# Designing a minibinder against a CoA-binding domain protein

The target is a CoA-binding domain protein from Alphaproteobacteria.

Target sequence: MTDQTKTALEQARRIAVVGYSANPARPSHRVAQFLQAAGYDVIAVNPGLAGQIHLGKPAVAQLSDIAGGVDLVDVFRASDAVPAIVDEVLDLDPRPQTLWLQLDITSPATQKAADAGIAVVEDRCTAIEYQRLFGAQRVTP

Starting binder sequence: QRFRFDPSNPRDFYDWIEEVTRNMTLDELREFYREAVRALAGDDSPFVSFFLFYLEWLIERKRRRQ

Predicted starting complex, target first:
Amino acid sequence: MTDQTKTALEQARRIAVVGYSANPARPSHRVAQFLQAAGYDVIAVNPGLAGQIHLGKPAVAQLSDIAGGVDLVDVFRASDAVPAIVDEVLDLDPRPQTLWLQLDITSPATQKAADAGIAVVEDRCTAIEYQRLFGAQRVTP
Amino acid sequence: QRFRFDPSNPRDFYDWIEEVTRNMTLDELREFYREAVRALAGDDSPFVSFFLFYLEWLIERKRRRQ
């Protein structure tokens, strides 16, 4: 389990934050900023923010709007939204290596992603696991 | 300091935090947060800042579940 989370964070270069919020009090905002400071290429995914500059680049409305794909999909959406997100992920080309559900987010639908060879992490915070595993050390090239 | 943190080995710190907070009530978690704020007062490092935010996140999660 720890090895899977470590592998996911070491392999990722580009991360999509699904449910990114422009409100700095929200977890999806704070975690996205942390990951960017850690050296990841972080893309905000939120239909309401599409086209606005967030994290130094335009936010997108959906995952399929990201040219070239992403390595890790970091989900801050409620658990009942996860089945649709899994279907979206499975339709991507290329597919991400990891589907990561943040704190308090789990869904049986993630089994479909796992069956397709995508690493699944649930109910964990990417920023906390990064710190737990690496401290302040950057993982990206 | 009551909240020991070794920046070269944060795994033990977060493992401890998860263990002690897992079964706290909302009131206990709020008091734990206040203790952390007092113990880490004056430490403006990005790590401490994010840790305090993480405790706020846990408090809000516990509140929603009640």

All structures and binding outcomes here are computed predictions, untested by experiment.

## Candidate 1

What happens when the binder's arginine 65 changes to glutamate? Predicted binding is greatly reduced. Arg65 forms a salt bridge with target Asp104, and the mutant has no reliable placement. Replacing an attraction with two facing negative charges is the likely cause.

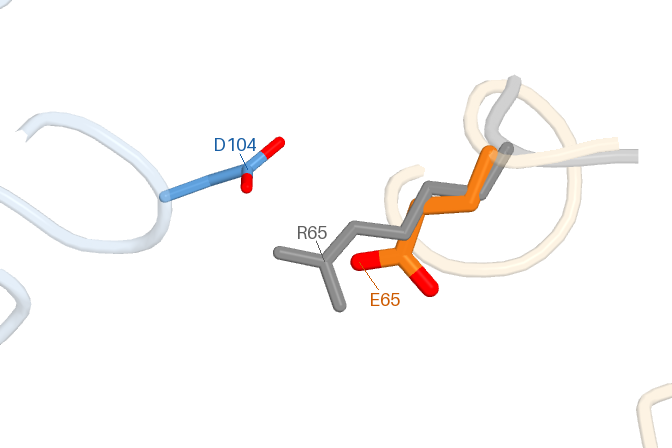
Arginine 65 to glutamate, overlaid on the earlier pose near target Asp104, with the old side chain gray, the new orange and the target blue. Only one of the repeated predictions is pictured each time, with dashes for its possible hydrogen bonds; the discussion ignores those that don't recur across predictions.

## Candidate 2

How does the binder fare with tyrosine 14 to arginine, glutamate 18 to proline and arginine 64 to lysine? It ranks worse. Tyr14 originally rests against target Ile128 and Gln131, Glu18 pairs with target Arg124 and Arg132, and Arg64 has no lasting partner. The new arrangement is uncertain, but proline removes a complementary charge and may distort the first helix.

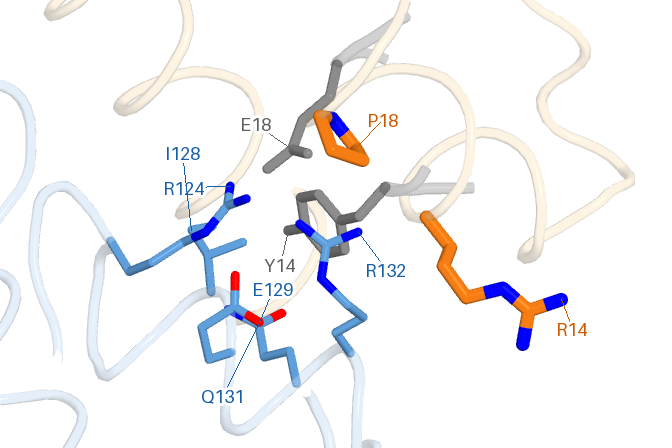
Tyrosine 14 to arginine and glutamate 18 to proline, overlaid on the earlier pose near target Arg124, Ile128 and Arg132.

## Candidate 3

What about arginine 11 to tyrosine, aspartate 15 to glutamine and tryptophan 57 to leucine? This candidate is predicted to bind far worse, with no dependable fit. In the working design, Arg11 and Asp15 meet target Arg132, while Trp57 covers target Pro27, Val31, Phe76, Leu103 and Cys125. Losing Asp15's salt bridge and shrinking that nonpolar cover could both contribute.

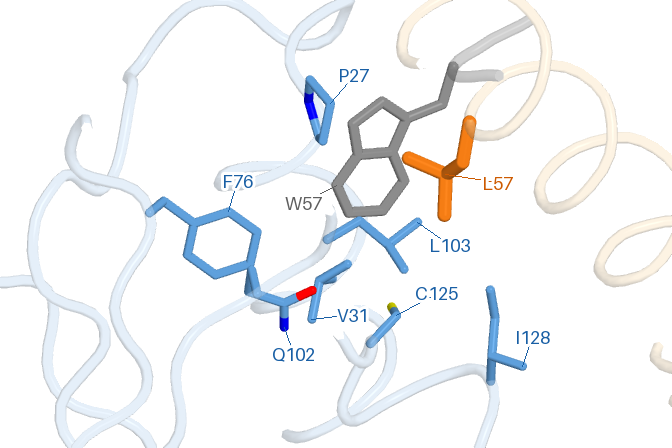
Tryptophan 57 to leucine, beside target Pro27, Val31, Phe76 and Leu103.

## Candidate 4

Does leucine 58 to alanine matter? It is predicted to weaken binding sharply, leaving the binder's position unresolved. Leu58 only grazes target Leu103, so the contacts do not explain this. Leucine may instead support the binder's own fold.

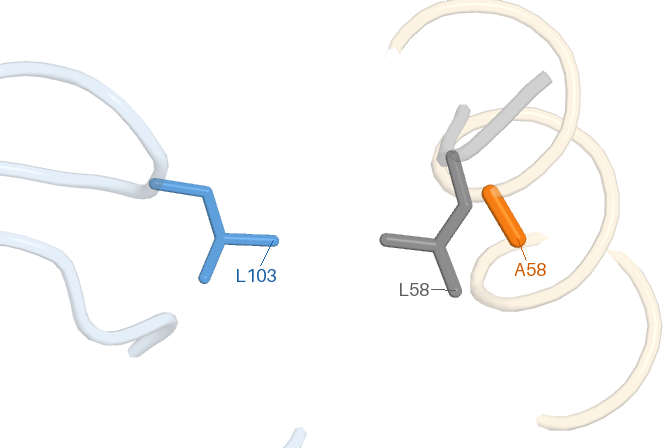
Leucine 58 to alanine, near target Leu103.

## Candidate 5

What follows from arginine 11 to glutamate, phenylalanine 50 to valine and arginine 61 to asparagine? Predicted binding is improved, and this becomes the working design. Valine keeps Phe50's contacts with target Phe34 and Ala127 but gives up Arg30, Val31 and Ile128. Glu11 only brushes target Arg132, and Asn61 loses arginine's contacts with target Asp104 and Asp123.

The binder shifts, bringing its Pro46 against target Gln33, Phe34 and Ala37. The smaller valine may permit this reseating, though no single mutation can be credited.

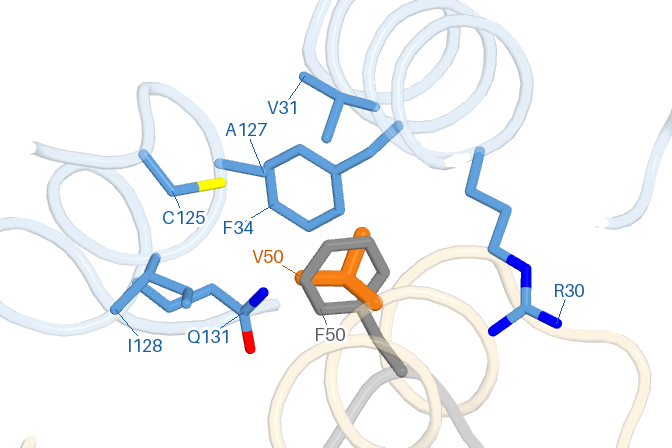
Phenylalanine 50 to valine, among target Arg30, Phe34, Ala127 and Ile128.

## Candidate 6

How do glutamate 11 to lysine, glutamate 56 to lysine and arginine 64 to phenylalanine fare? Together they rank far worse and yield no convincing complex. In the working design, Glu56 pairs with target Arg30, and Arg64 with target Asp104. The mutations remove both salt bridges, and the lysines may be repelled by target Arg30 and Arg132.

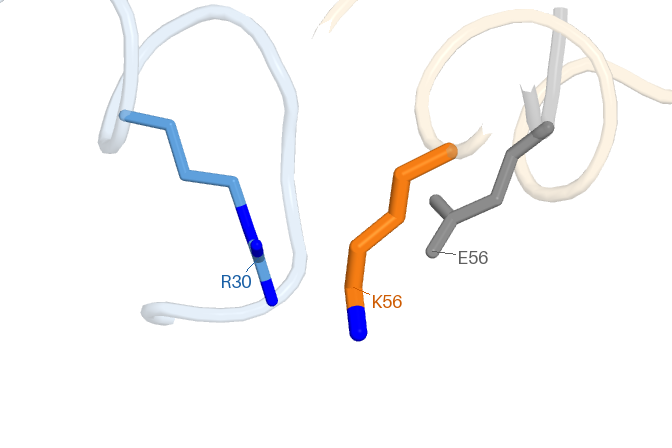
Glutamate 56 to lysine, beside target Arg30.

## Candidate 7

What does phenylalanine 53 to tyrosine do? It is predicted to strengthen binding and is carried forward. The ring still meets target Pro27 and Leu103 but trades Arg30 for Val31. Elsewhere, binder Phe5 gains contact with target Gly135, and binder Val50 with target Gln131. The added hydroxyl shows no hydrogen bond to the target, so adjusted packing is a plausible explanation.

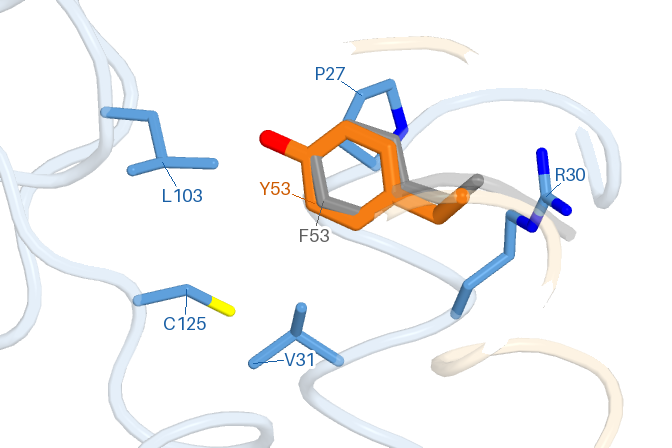
Phenylalanine 53 to tyrosine, among target Pro27, Arg30, Val31 and Leu103.

## Candidate 8

What if phenylalanine 47 changes to glutamate? Predicted binding is essentially unchanged, so the working design stays. Phe47 lies against target Gln131 and makes a backbone hydrogen bond with it, whereas Glu47 meets target Phe34. As the binder shifts, its Tyr14 loses a hydrogen bond to target Gln131 and its Asp15 gains a salt bridge with target Arg132, perhaps an even trade.

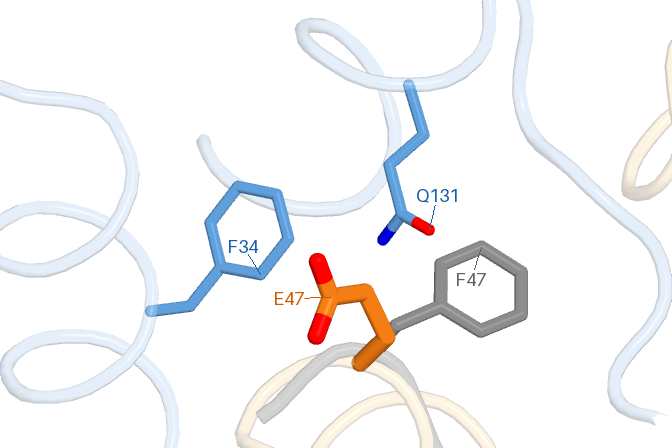
Phenylalanine 47 to glutamate, near target Phe34 and Gln131.

## Candidate 9

What comes of proline 46 to phenylalanine, valine 50 to arginine and tyrosine 53 to aspartate? Predicted binding is greatly reduced, and the docking is uncertain. Pro46 and Val50 had gathered around target Phe34, while Tyr53 covered target Pro27, Val31 and Leu103. These nonpolar surfaces probably accommodate the new charges poorly.

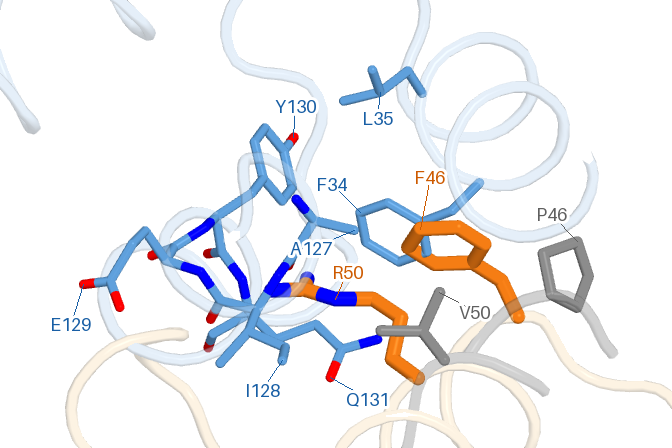
Valine 50 to arginine and proline 46 to phenylalanine, overlaid on the earlier pose near target Phe34, Ala127 and Gln131.

## Candidate 10

How about serine 49 to arginine, tyrosine 54 to phenylalanine and arginine 64 to glutamine? The candidate ranks far worse and cannot be placed reliably. Ser49 hydrogen-bonds to target Arg30, which may repel an arginine. Glutamine cannot keep Arg64's salt bridge with target Asp104, and Tyr54, against target Ile128, loses its hydroxyl. Any of these could matter.

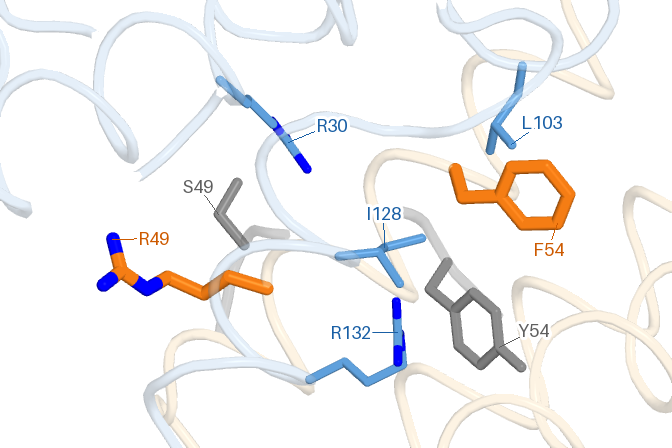
Tyrosine 54 to phenylalanine and serine 49 to arginine, with target Arg30, Leu103 and Ile128.

## Candidate 11

Where do glutamate 11 to glutamine, phenylalanine 47 to tyrosine and tryptophan 57 to tyrosine lead? The candidate ranks about the same and is not kept. Gln11 stays peripheral, Tyr47 meets target Phe34 and Gln131, and Tyr57 retains target Leu103 but loses the hydrogen bond to Asp104. A salt bridge gained between binder Asp15 and target Arg132 may compensate.

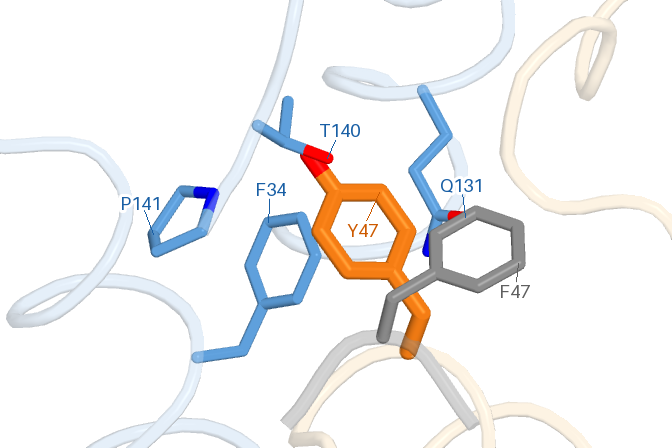
Phenylalanine 47 to tyrosine, near target Phe34 and Gln131.

## Candidate 12

What is the effect of proline 46 to leucine, phenylalanine 47 to threonine and tyrosine 54 to arginine? They are predicted to weaken binding greatly, and no clear arrangement emerges. Pro46 had met target Gln33, Phe34 and Ala37, and Phe47 target Gln131. Arginine may also be a poor substitute for Tyr54's ring against the target's nonpolar Ile128.

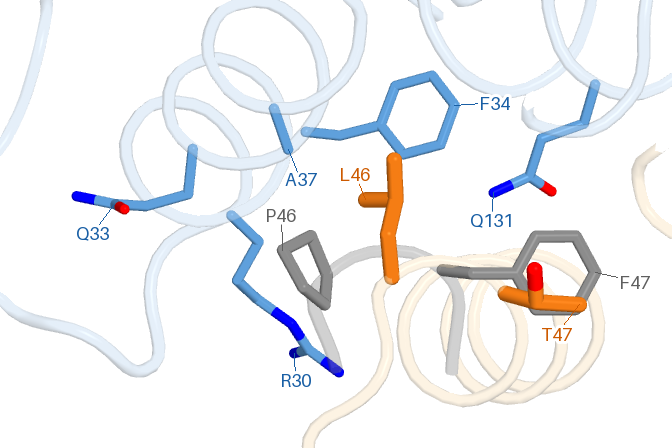
Proline 46 to leucine and phenylalanine 47 to threonine, overlaid on the earlier pose near target Phe34, Ala37 and Gln131.

## Candidate 13

What happens with serine 49 to tyrosine, leucine 52 to alanine and glutamate 56 to proline? The binder is predicted to bind far worse, with no trustworthy orientation. All three original residues face target Arg30: Ser49 hydrogen-bonds to it, Leu52 skims it and Glu56 pairs with its charge. The mutations probably dismantle this network, and proline may kink the third helix.

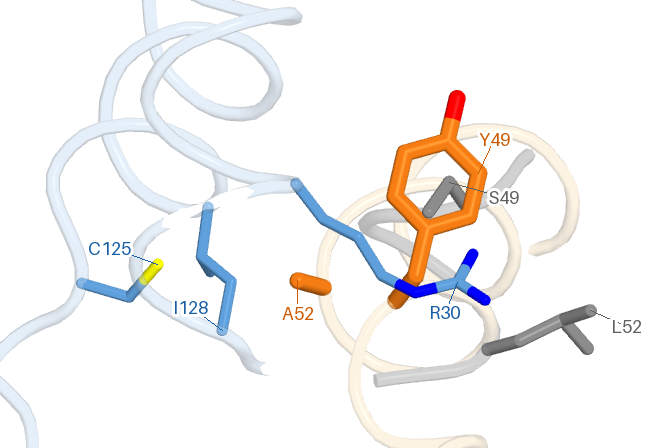
Serine 49 to tyrosine and leucine 52 to alanine, with target Arg30, Cys125 and Ile128.

## Candidate 14

How does the binder respond to phenylalanine 5 to serine, leucine 52 to tyrosine and arginine 64 to glycine? Predicted binding is reduced. Ser5 gives up the packing against target Gly135, and Gly64 loses the salt bridge with target Asp104. Those losses seem likelier causes than Tyr52, which, like leucine, hardly reaches target Arg30.

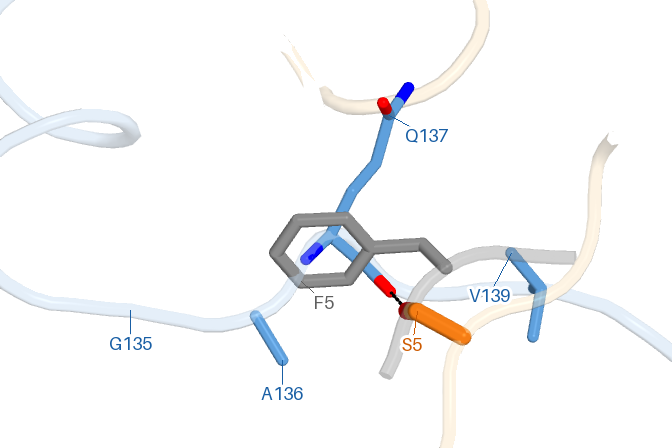
Phenylalanine 5 to serine, near target Gly135 and Gln137.

## Candidate 15

Does phenylalanine 47 to asparagine make a difference? Predicted binding is about unchanged, and the mutation is dropped. Like glutamate, asparagine moves from target Gln131 to Phe34, while binder Asp15 pairs with target Arg132. An aromatic ring appears dispensable here.

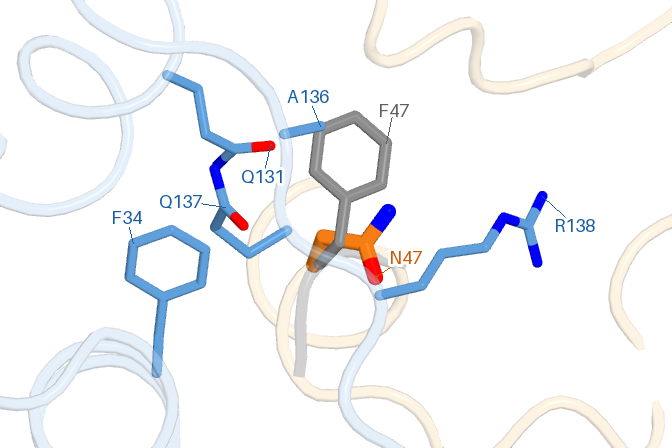
Phenylalanine 47 to asparagine, near target Phe34 and Gln131.

## Candidate 16

What about phenylalanine 47 to glutamate, tryptophan 57 to histidine and asparagine 61 to arginine? This candidate ranks better and becomes the working design. His57 preserves tryptophan's packing against target Leu103 and Asp104 and its hydrogen bond to Asp104. Glu47 meets target Phe34, the restored Arg61 grazes target Asp104, and binder Asp15 pairs with target Arg132.

Glu47 alone makes little difference, which points to the other mutations or the combination. A compact polar ring and a nearby positive charge may suit the target's acidic Asp104.

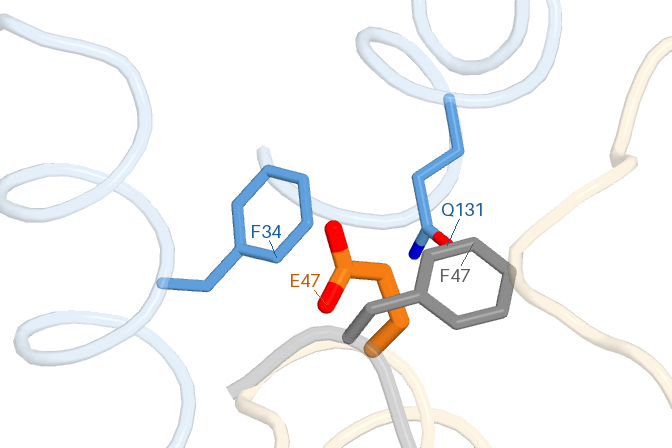
Phenylalanine 47 to glutamate, beside target Phe34 and Gln131.

## Candidate 17

What follows from glutamate 18 to arginine, glutamate 47 to serine and tyrosine 53 to alanine? Predicted binding is greatly reduced, and the binder docks differently. Ala53 keeps target Arg30 but loses Pro27, Val31 and Leu103, plausibly a costly gap in the packing. Ser47 leaves target Phe34. Arg18 pairs with target Asp123 instead of Arg132, and sits near the target's like-charged Arg124.

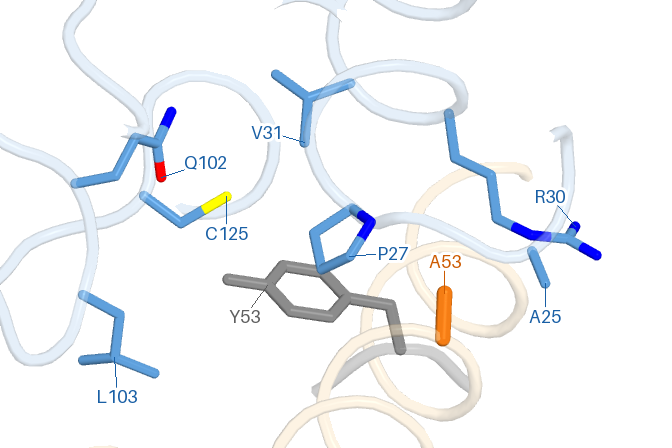
Tyrosine 53 to alanine, among target Pro27, Arg30, Val31 and Leu103.

## Candidate 18

How do glutamate 18 to arginine, leucine 52 to phenylalanine and glutamate 56 to lysine fare? The candidate is predicted to bind worse. The binder shifts, and none of the new side chains holds a lasting target contact. The charge reversals remove salt bridges with target Arg132 and Arg30, which probably explains the decline.

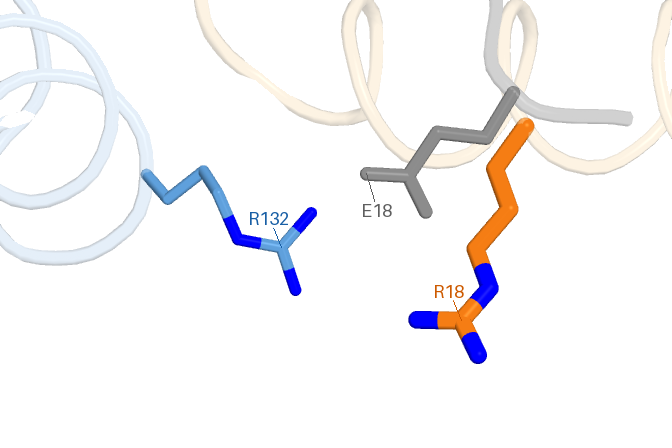
Glutamate 18 to arginine, near target Arg132.

## What this target wants from a binder

Candidate 16 is the best overall, with a confidently modelled interface and far better predicted binding than the start. It carries arginine 11 to glutamate, phenylalanine 47 to glutamate, phenylalanine 50 to valine, phenylalanine 53 to tyrosine and tryptophan 57 to histidine.

Final binder sequence: QRFRFDPSNPEDFYDWIEEVTRNMTLDELREFYREAVRALAGDDSPEVSVFLYYLEHLIERKRRRQ

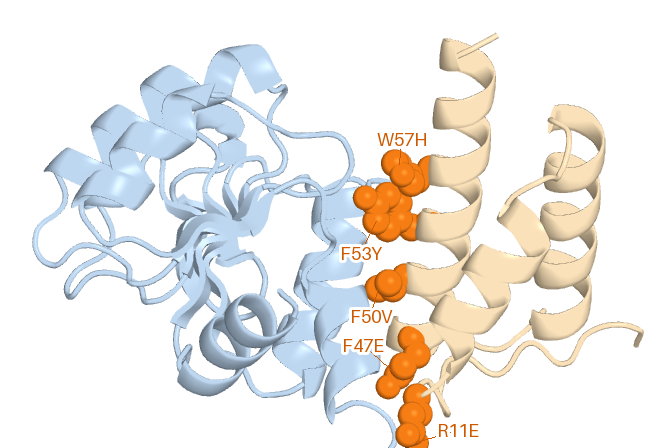
The final complex, with the target pale blue, the binder pale orange and side chains that differ from the start as orange spheres.

The predictions favor an uncharged packing surface along the binder's third helix: compact Pro46 and Val50 against target Phe34, Tyr53 across target Pro27, Val31 and Leu103, and Tyr54 against target Ile128. Tyrosine at 53 is the only gain traced to a single mutation. Position 47 is more permissive, accepting aromatic, polar or acidic side chains.

Around that surface, they favor complementary polar partners. Binder Asp15 and Glu18 meet target Arg132, binder Ser49 and Glu56 hold target Arg30, and binder His57 and Arg64 engage target Asp104.

They disfavor glutamate at binder position 65 and alanine at 58, each tested alone in the starting design. Combined mutations also suggest avoiding positive charges facing the target's arginines, charges at binder positions 50, 53 and 54, loss of the ring at 53, and new prolines within helices.